# Mutations in a nanobody directed against a TrfB domain protein

The target is a bacterial TrfB transcriptional repressor protein domain-containing protein.

Target sequence: MKKRLTERQFQEAIKGLDVGAQTLEIARGVLIDGKPQKEFATALGLSRGAISQAVNRVWAAHDERNLPAGYVRVSAILPEHRAFIVKKWAEDATKKRQHKK

Starting nanobody sequence: DVQLQESGGGLVQAGGSLRLSCAASGSTSGIRVMGWWRQAPGKEREFVARILPSGSIKLADSVKGRFTISIDSAENTLALQMNRLKPEDTAVYYCFAYKERLYWGQGTQVTVSS

All structures and binding outcomes described here are computed predictions, and none has been measured.

## p.Tyr98Glu/p.Leu102Val

The first candidate alters CDR3 residues Tyr98 and Leu102, whose contacts are unknown because the starting nanobody cannot be placed reliably on the target. Upon mutation, the complex is predicted to form less readily. The placement remains uncertain, so no contact explains the decline.

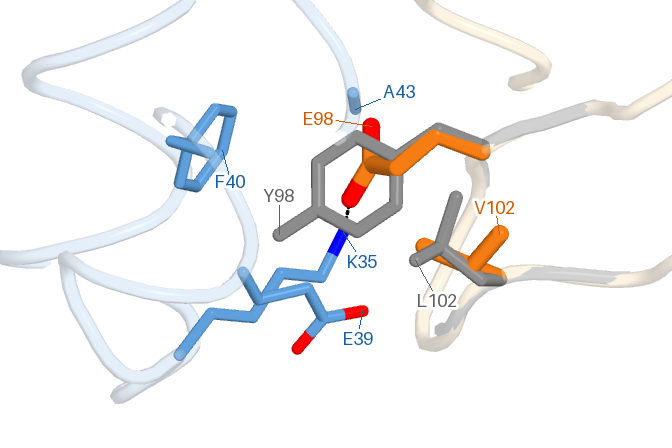
Overlay for p.Tyr98Glu/p.Leu102Val, with old side chains gray, new ones orange, and target Lys35, Glu39, Phe40 and Ala43 blue. Dashes in these pictures mark polar contacts in a single prediction; some don't hold up in repeat predictions, and the text doesn't count them.

## p.Phe96Trp/p.Glu100Ile

Again in CDR3, and without known partners, Phe96 gains a larger ring and Glu100 loses its charge. Taken together, the mutations appear to disfavor predicted binding. Neither new side chain can be assigned a contact.

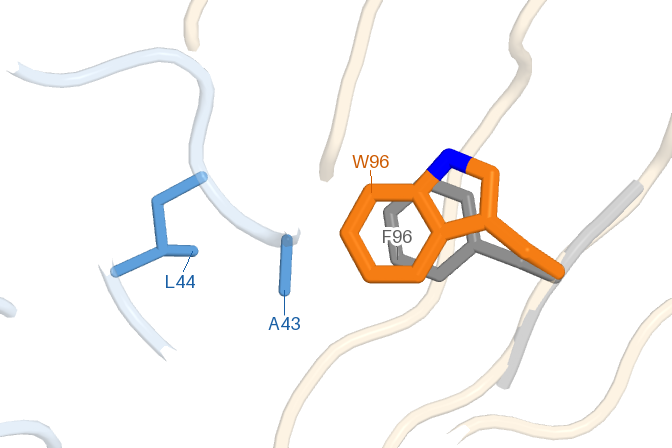
Overlay for p.Phe96Trp, with target Ala43 and Leu44.

## p.Arg50Val/p.Leu102Thr

Smaller, branched residues replace Arg50 in CDR2 and Leu102 in CDR3, neither of which has defined contacts. The variant's modelled binding underperforms that of the starting design, which remains the parent. No dependable arrangement emerges to suggest why.

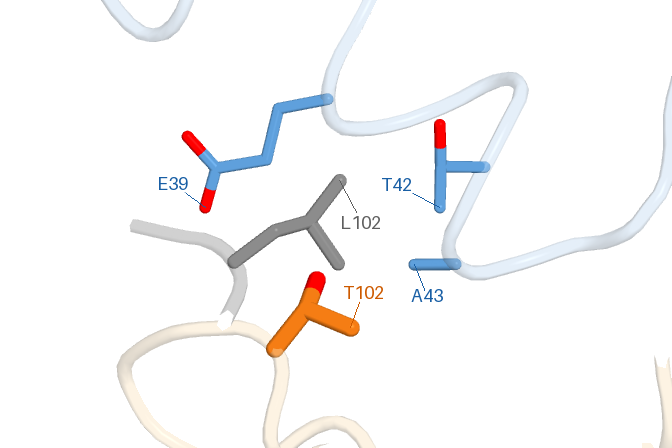
Close-up of p.Leu102Thr with target Glu39, Thr42 and Ala43.

## p.Phe96Tyr/p.Tyr98Phe

This candidate moves a hydroxyl between two CDR3 rings whose partners are still undefined. Upon this exchange, the complex is predicted to form more readily, and the candidate becomes the parent.

The nanobody now adopts a credible pose. Its Tyr96 rests against target Ala43 and hydrogen-bonds to that residue's backbone, while its Phe98 lies against target Lys35, Glu39, Phe40 and Ala43. A polar anchor beside a nonpolar ring plausibly suits this surface, although the two contributions cannot be separated.

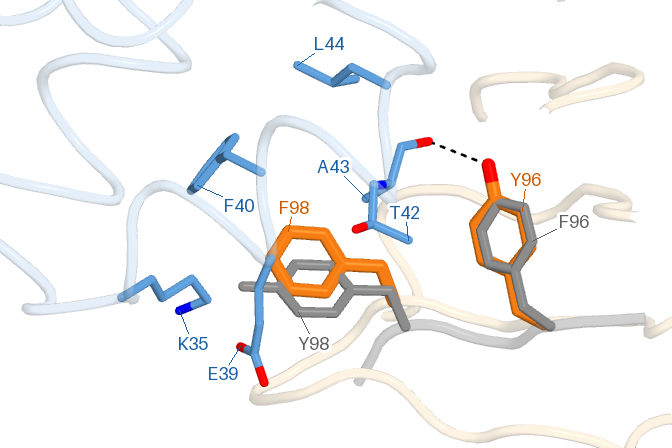
Close-up of p.Phe96Tyr/p.Tyr98Phe with target Lys35, Glu39, Phe40 and Ala43.

## p.Lys58Gln/p.Tyr96Asp

Glutamine replaces CDR2 Lys58, which touches target Gly45, and aspartate replaces Tyr96, the partner of target Ala43. Jointly, they appear to disfavor predicted binding strongly. The defined pose is lost, perhaps because aspartate has neither the reach nor the ring of tyrosine.

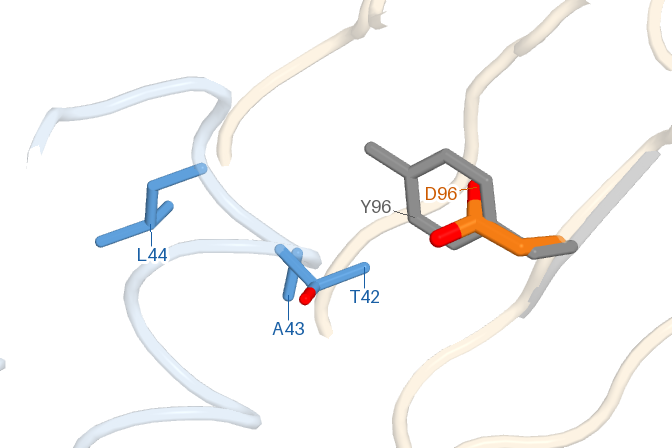
Overlay for p.Tyr96Asp, with target Thr42, Ala43 and Leu44.

## p.Arg50Gln/p.Tyr96Trp/p.Glu100Asp

Among the binder residues changed here, Arg50 meets target Leu44, Tyr96 bonds to target Ala43, and Glu100 grazes target Lys35. The variant's modelled binding falls far below the parent's. It has no reliable placement; tryptophan keeps an aromatic surface but may be unable to reproduce the hydroxyl's bond.

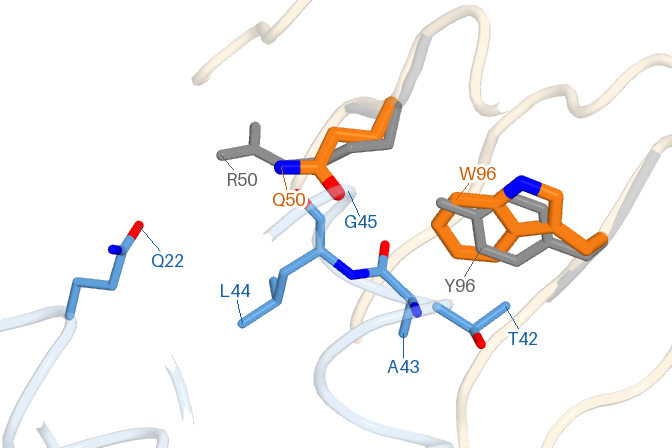
Overlay for p.Arg50Gln/p.Tyr96Trp, with target Gln22, Ala43 and Leu44.

## p.Arg50Lys/p.Phe98Leu

Lysine keeps the charge of Arg50, beside target Leu44, and leucine keeps the hydrophobicity of Phe98, which covers target Lys35, Glu39, Phe40 and Ala43. Upon mutation, the complex is expected to form much less readily. The pose becomes uncertain, suggesting that shape matters at one or both positions.

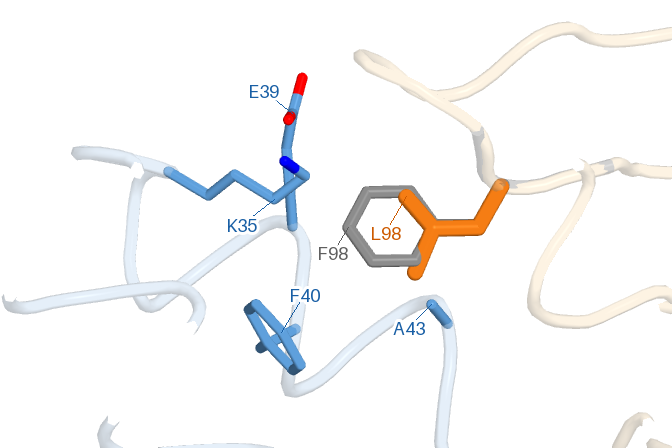
Overlay for p.Phe98Leu, with target Lys35, Glu39, Phe40 and Ala43.

## p.Val33Ile/p.Pro53Ser/p.Lys99Thr

These mutations span all three binder loops. Val33 in CDR1 contacts target Ala43, Pro53 in CDR2 has no lasting partner, and Lys99 in CDR3 brushes target Lys35. As a set, they appear to favor predicted binding and are carried forward.

Binder Ile33 reaches target Leu44 as well as Ala43, whereas the new serine and threonine make no stable contact. Added nonpolar packing, or removal of a positive charge near target Lys35, may outweigh a lost salt bridge between binder Arg32 and target Glu25.

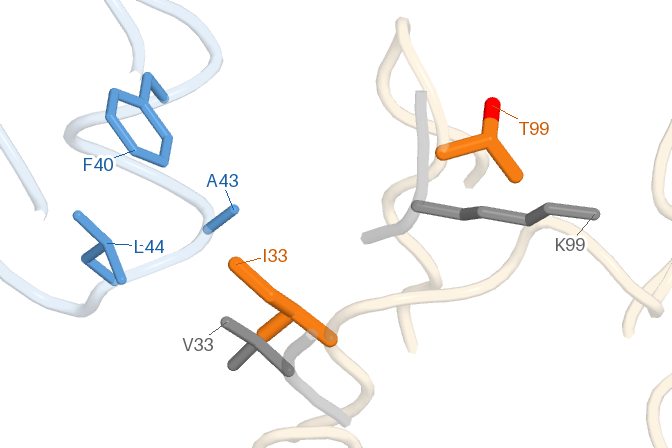
Close-up of p.Val33Ile/p.Lys99Thr with target Phe40, Ala43 and Leu44.

## p.Arg32Ser/p.Arg50Gly

Two binder arginines are removed: Arg32 in CDR1, now without a steady partner, and Arg50, which only skims target Ala43 and Leu44. The variant outperforms the parent in modelled binding and replaces it.

Binder Ser32 grazes target Lys35, and binder Gly50 has no persistent contact. Elsewhere, binder Phe47 and Leu52 close onto target Leu44 and binder Ser54 hydrogen-bonds to target Glu25, although the backbone of binder Leu102 loses its bond to target Glu39. Removing bulk may let neighboring residues approach the target.

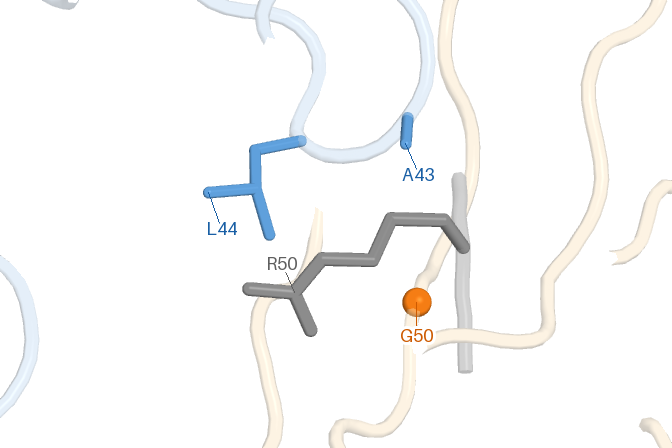
Close-up of p.Arg50Gly with target Ala43 and Leu44.

## p.Leu52Asn/p.Phe98Tyr/p.Thr99Asn

In the parent, Leu52 in CDR2 lies against target Glu25 and Leu44, Phe98 occupies the patch around target Phe40, and the Thr99 backbone bonds to target Lys35. Upon their substitution, the complex is predicted to form less readily.

Binder Tyr98 retains the packing, but Asn52 only brushes target Glu25 and Asn99 loses the backbone bond. Binder Ile33, Phe47 and Ser54 also lose contacts, while Lys58 gains one with target Gly45. A polar residue at 52 may loosen the cluster around target Leu44.

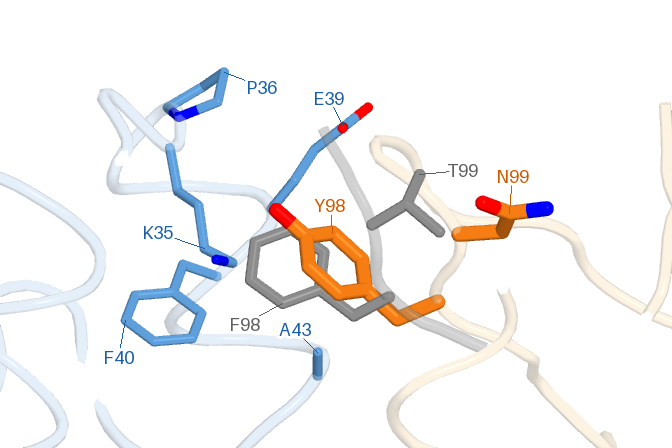
Close-up of p.Phe98Tyr/p.Thr99Asn with target Lys35, Glu39 and Phe40.

## p.Ile33Leu/p.Glu100Asp/p.Leu102Gln

This candidate changes Ile33, which contacts target Phe40, Ala43 and Leu44; Glu100, which skims target Lys35 and Pro36; and Leu102, which rests on target Glu39 and Thr42. Together, the mutations appear to disfavor predicted binding sharply. No trustworthy pose remains, so disturbed packing at 33 or 102 is only a possible cause.

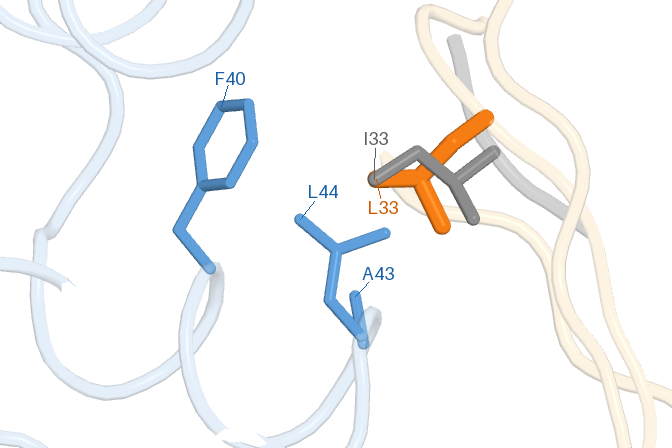
Close-up of p.Ile33Leu with target Phe40, Ala43 and Leu44.

## p.Lys58Arg/p.Tyr96Phe/p.Leu102Asn

Before mutation, binder Lys58 touches target Leu44 and Leu46, binder Tyr96 bonds to target Ala43, and binder Leu102 meets target Glu39 and Thr42. The variant's modelled binding greatly underperforms the parent's.

The new Arg58 hydrogen-bonds to target Gln22 and the Leu44 backbone, and the new Asn102 to the backbone of target Glu39. Binder Phe96 still touches target Ala43 but cannot bond to it. The added bonds seem not to compensate for losing the hydroxyl and the leucine packing.

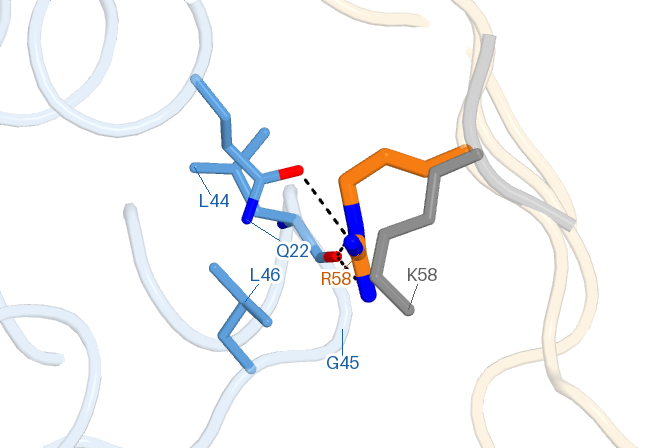
Close-up of p.Lys58Arg with target Gln22, Leu44 and Leu46.

## p.Ser32Arg/p.Tyr96Phe

Both mutations restore starting residues, replacing Ser32, which grazes target Lys35, and Tyr96, which bonds to target Ala43. Upon reversion, the complex is predicted to form far less readily. Binder Arg32 brings a like charge close to target Lys35, and binder Phe96 again packs without the hydrogen bond. Either change could be responsible.

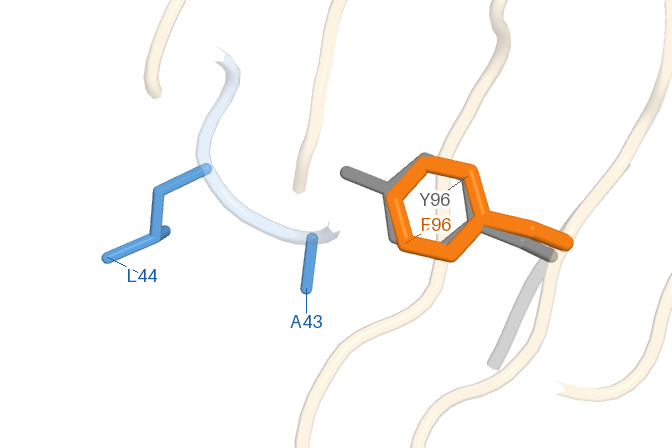
Close-up of p.Tyr96Phe with target Ala43 and Leu44.

## p.Tyr96Ile/p.Leu102Gly

This pair removes the binder ring on target Ala43 and the side chain covering target Glu39 and Thr42. In combination, the mutations appear to disfavor predicted binding heavily. The pose is no longer defined, plausibly because CDR3 loses two supports on the same helix.

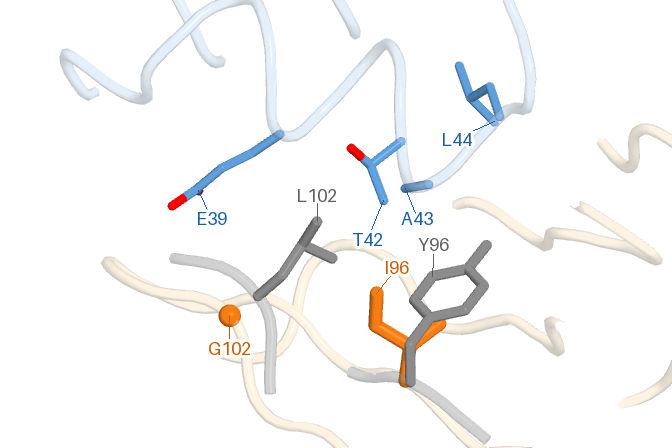
Close-up of p.Tyr96Ile/p.Leu102Gly with target Glu39, Thr42 and Ala43.

## p.Phe98Tyr/p.Thr99Ile

Binder Phe98, on the patch around target Phe40, gains a hydroxyl, and isoleucine replaces Thr99, whose backbone bonds to target Lys35. The variant's modelled binding lags far behind the parent's. The packing and backbone bond both persist, and binder Tyr98 adds a bond to the backbone of target Pro36, so the contacts do not explain the loss.

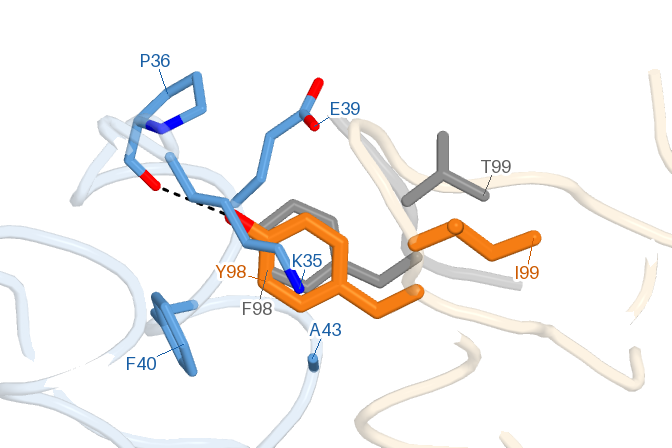
Close-up of p.Phe98Tyr/p.Thr99Ile with target Lys35, Pro36 and Phe40.

## p.Ser54Asn/p.Phe98Asn

Asparagine replaces both CDR2 Ser54, bonded to target Glu25, and Phe98, spread across target Lys35, Glu39, Phe40 and Ala43. Upon mutation, the complex is expected to form much less readily.

Binder Asn98 reaches only target Ala43. Binder Asn54 touches target Glu25 and bonds to the backbone of target Ala21, while binder Gly30 and Ser53 gain bonds to target Lys35 and Glu25, respectively. These polar gains probably cannot replace the ring's broad packing.

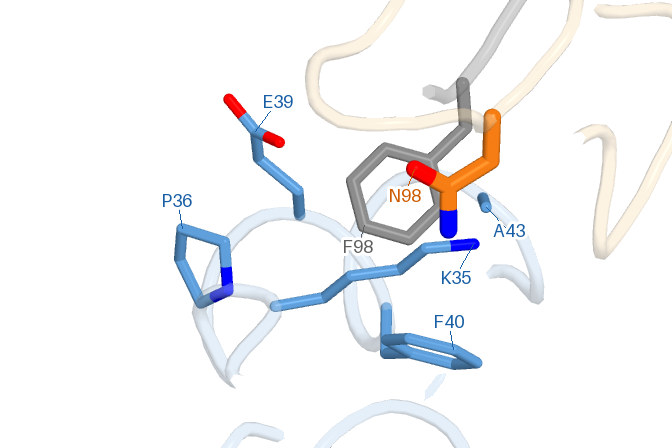
Close-up of p.Phe98Asn with target Lys35, Glu39, Phe40 and Ala43.

## p.Leu52Phe/p.Ser56Phe

In CDR2, phenylalanines replace Leu52, which contacts target Glu25 and Leu44, and Ser56, which scarcely reaches target Glu25. Taken as a pair, they appear to favor predicted binding and are retained.

Binder Phe52 keeps the leucine's partners and adds target Phe40, while binder Phe56 covers target Ala21, Gln22 and Glu25. Binder Trp37, Phe47 and Lys58 gain contacts, whereas Ile33 leaves target Ala43 and binder Trp104 leaves target Thr42. The rings likely help by extending the packing across both target helices.

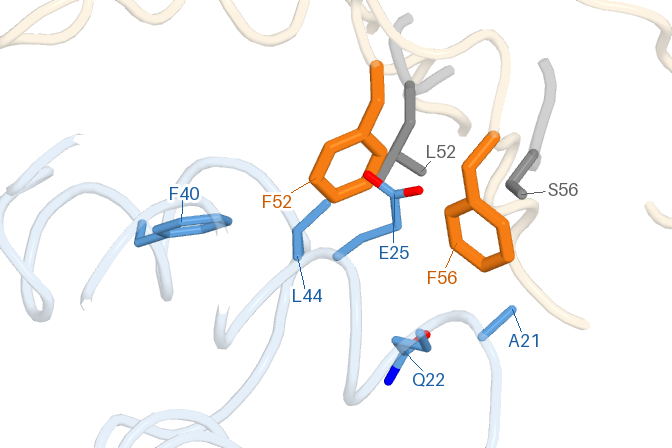
Close-up of p.Leu52Phe/p.Ser56Phe with target Ala21, Gln22, Glu25, Phe40 and Leu44.

## The combined mutations

The best design carries p.Arg32Ser/p.Val33Ile/p.Arg50Gly/p.Leu52Phe/p.Pro53Ser/p.Ser56Phe/p.Phe96Tyr/p.Tyr98Phe/p.Lys99Thr. Its interface is confidently modelled, and its predicted binding is far better than the starting nanobody's.

Final sequence: DVQLQESGGGLVQAGGSLRLSCAASGSTSGISIMGWWRQAPGKEREFVAGIFSSGFIKLADSVKGRFTISIDSAENTLALQMNRLKPEDTAVYYCYAFTERLYWGQGTQVTVSS

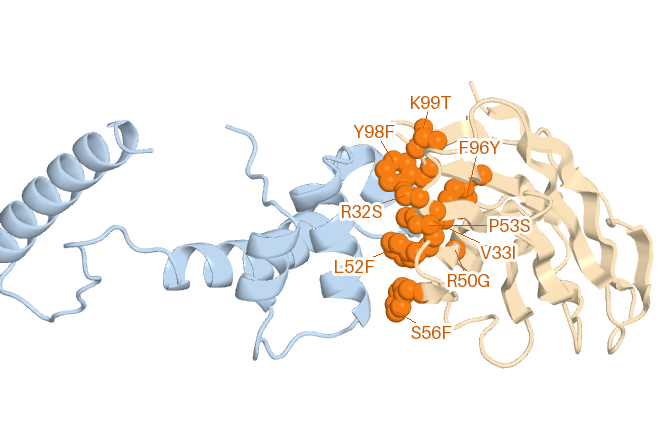
The final complex, with the target pale blue, the binder pale orange and side chains that differ from the start as orange spheres.

The predictions favor a binder that surrounds the target helix from Glu39 to Leu44 with aromatic and aliphatic side chains. In CDR3, this means tyrosine at 96 to bond with the backbone of target Ala43, phenylalanine at 98 and leucine at 102. Binder Ile33, Phe52 and framework residues Trp37 and Phe47 continue that surface, and Phe56 extends it to the other helix. At the edges, binder Ser54 bonds to target Glu25 and binder Lys58 to the backbone of target Leu44, while target Lys35 receives a backbone bond from binder Thr99 and a salt bridge from binder Glu100.

The predictions also favor small residues at binder positions 32 and 50. They argue against positive charge near target Lys35, replacing binder Tyr96 or Phe98, and trading nonpolar packing for extra hydrogen bonds. Because every candidate combines mutations, each preference for a single position remains an inference.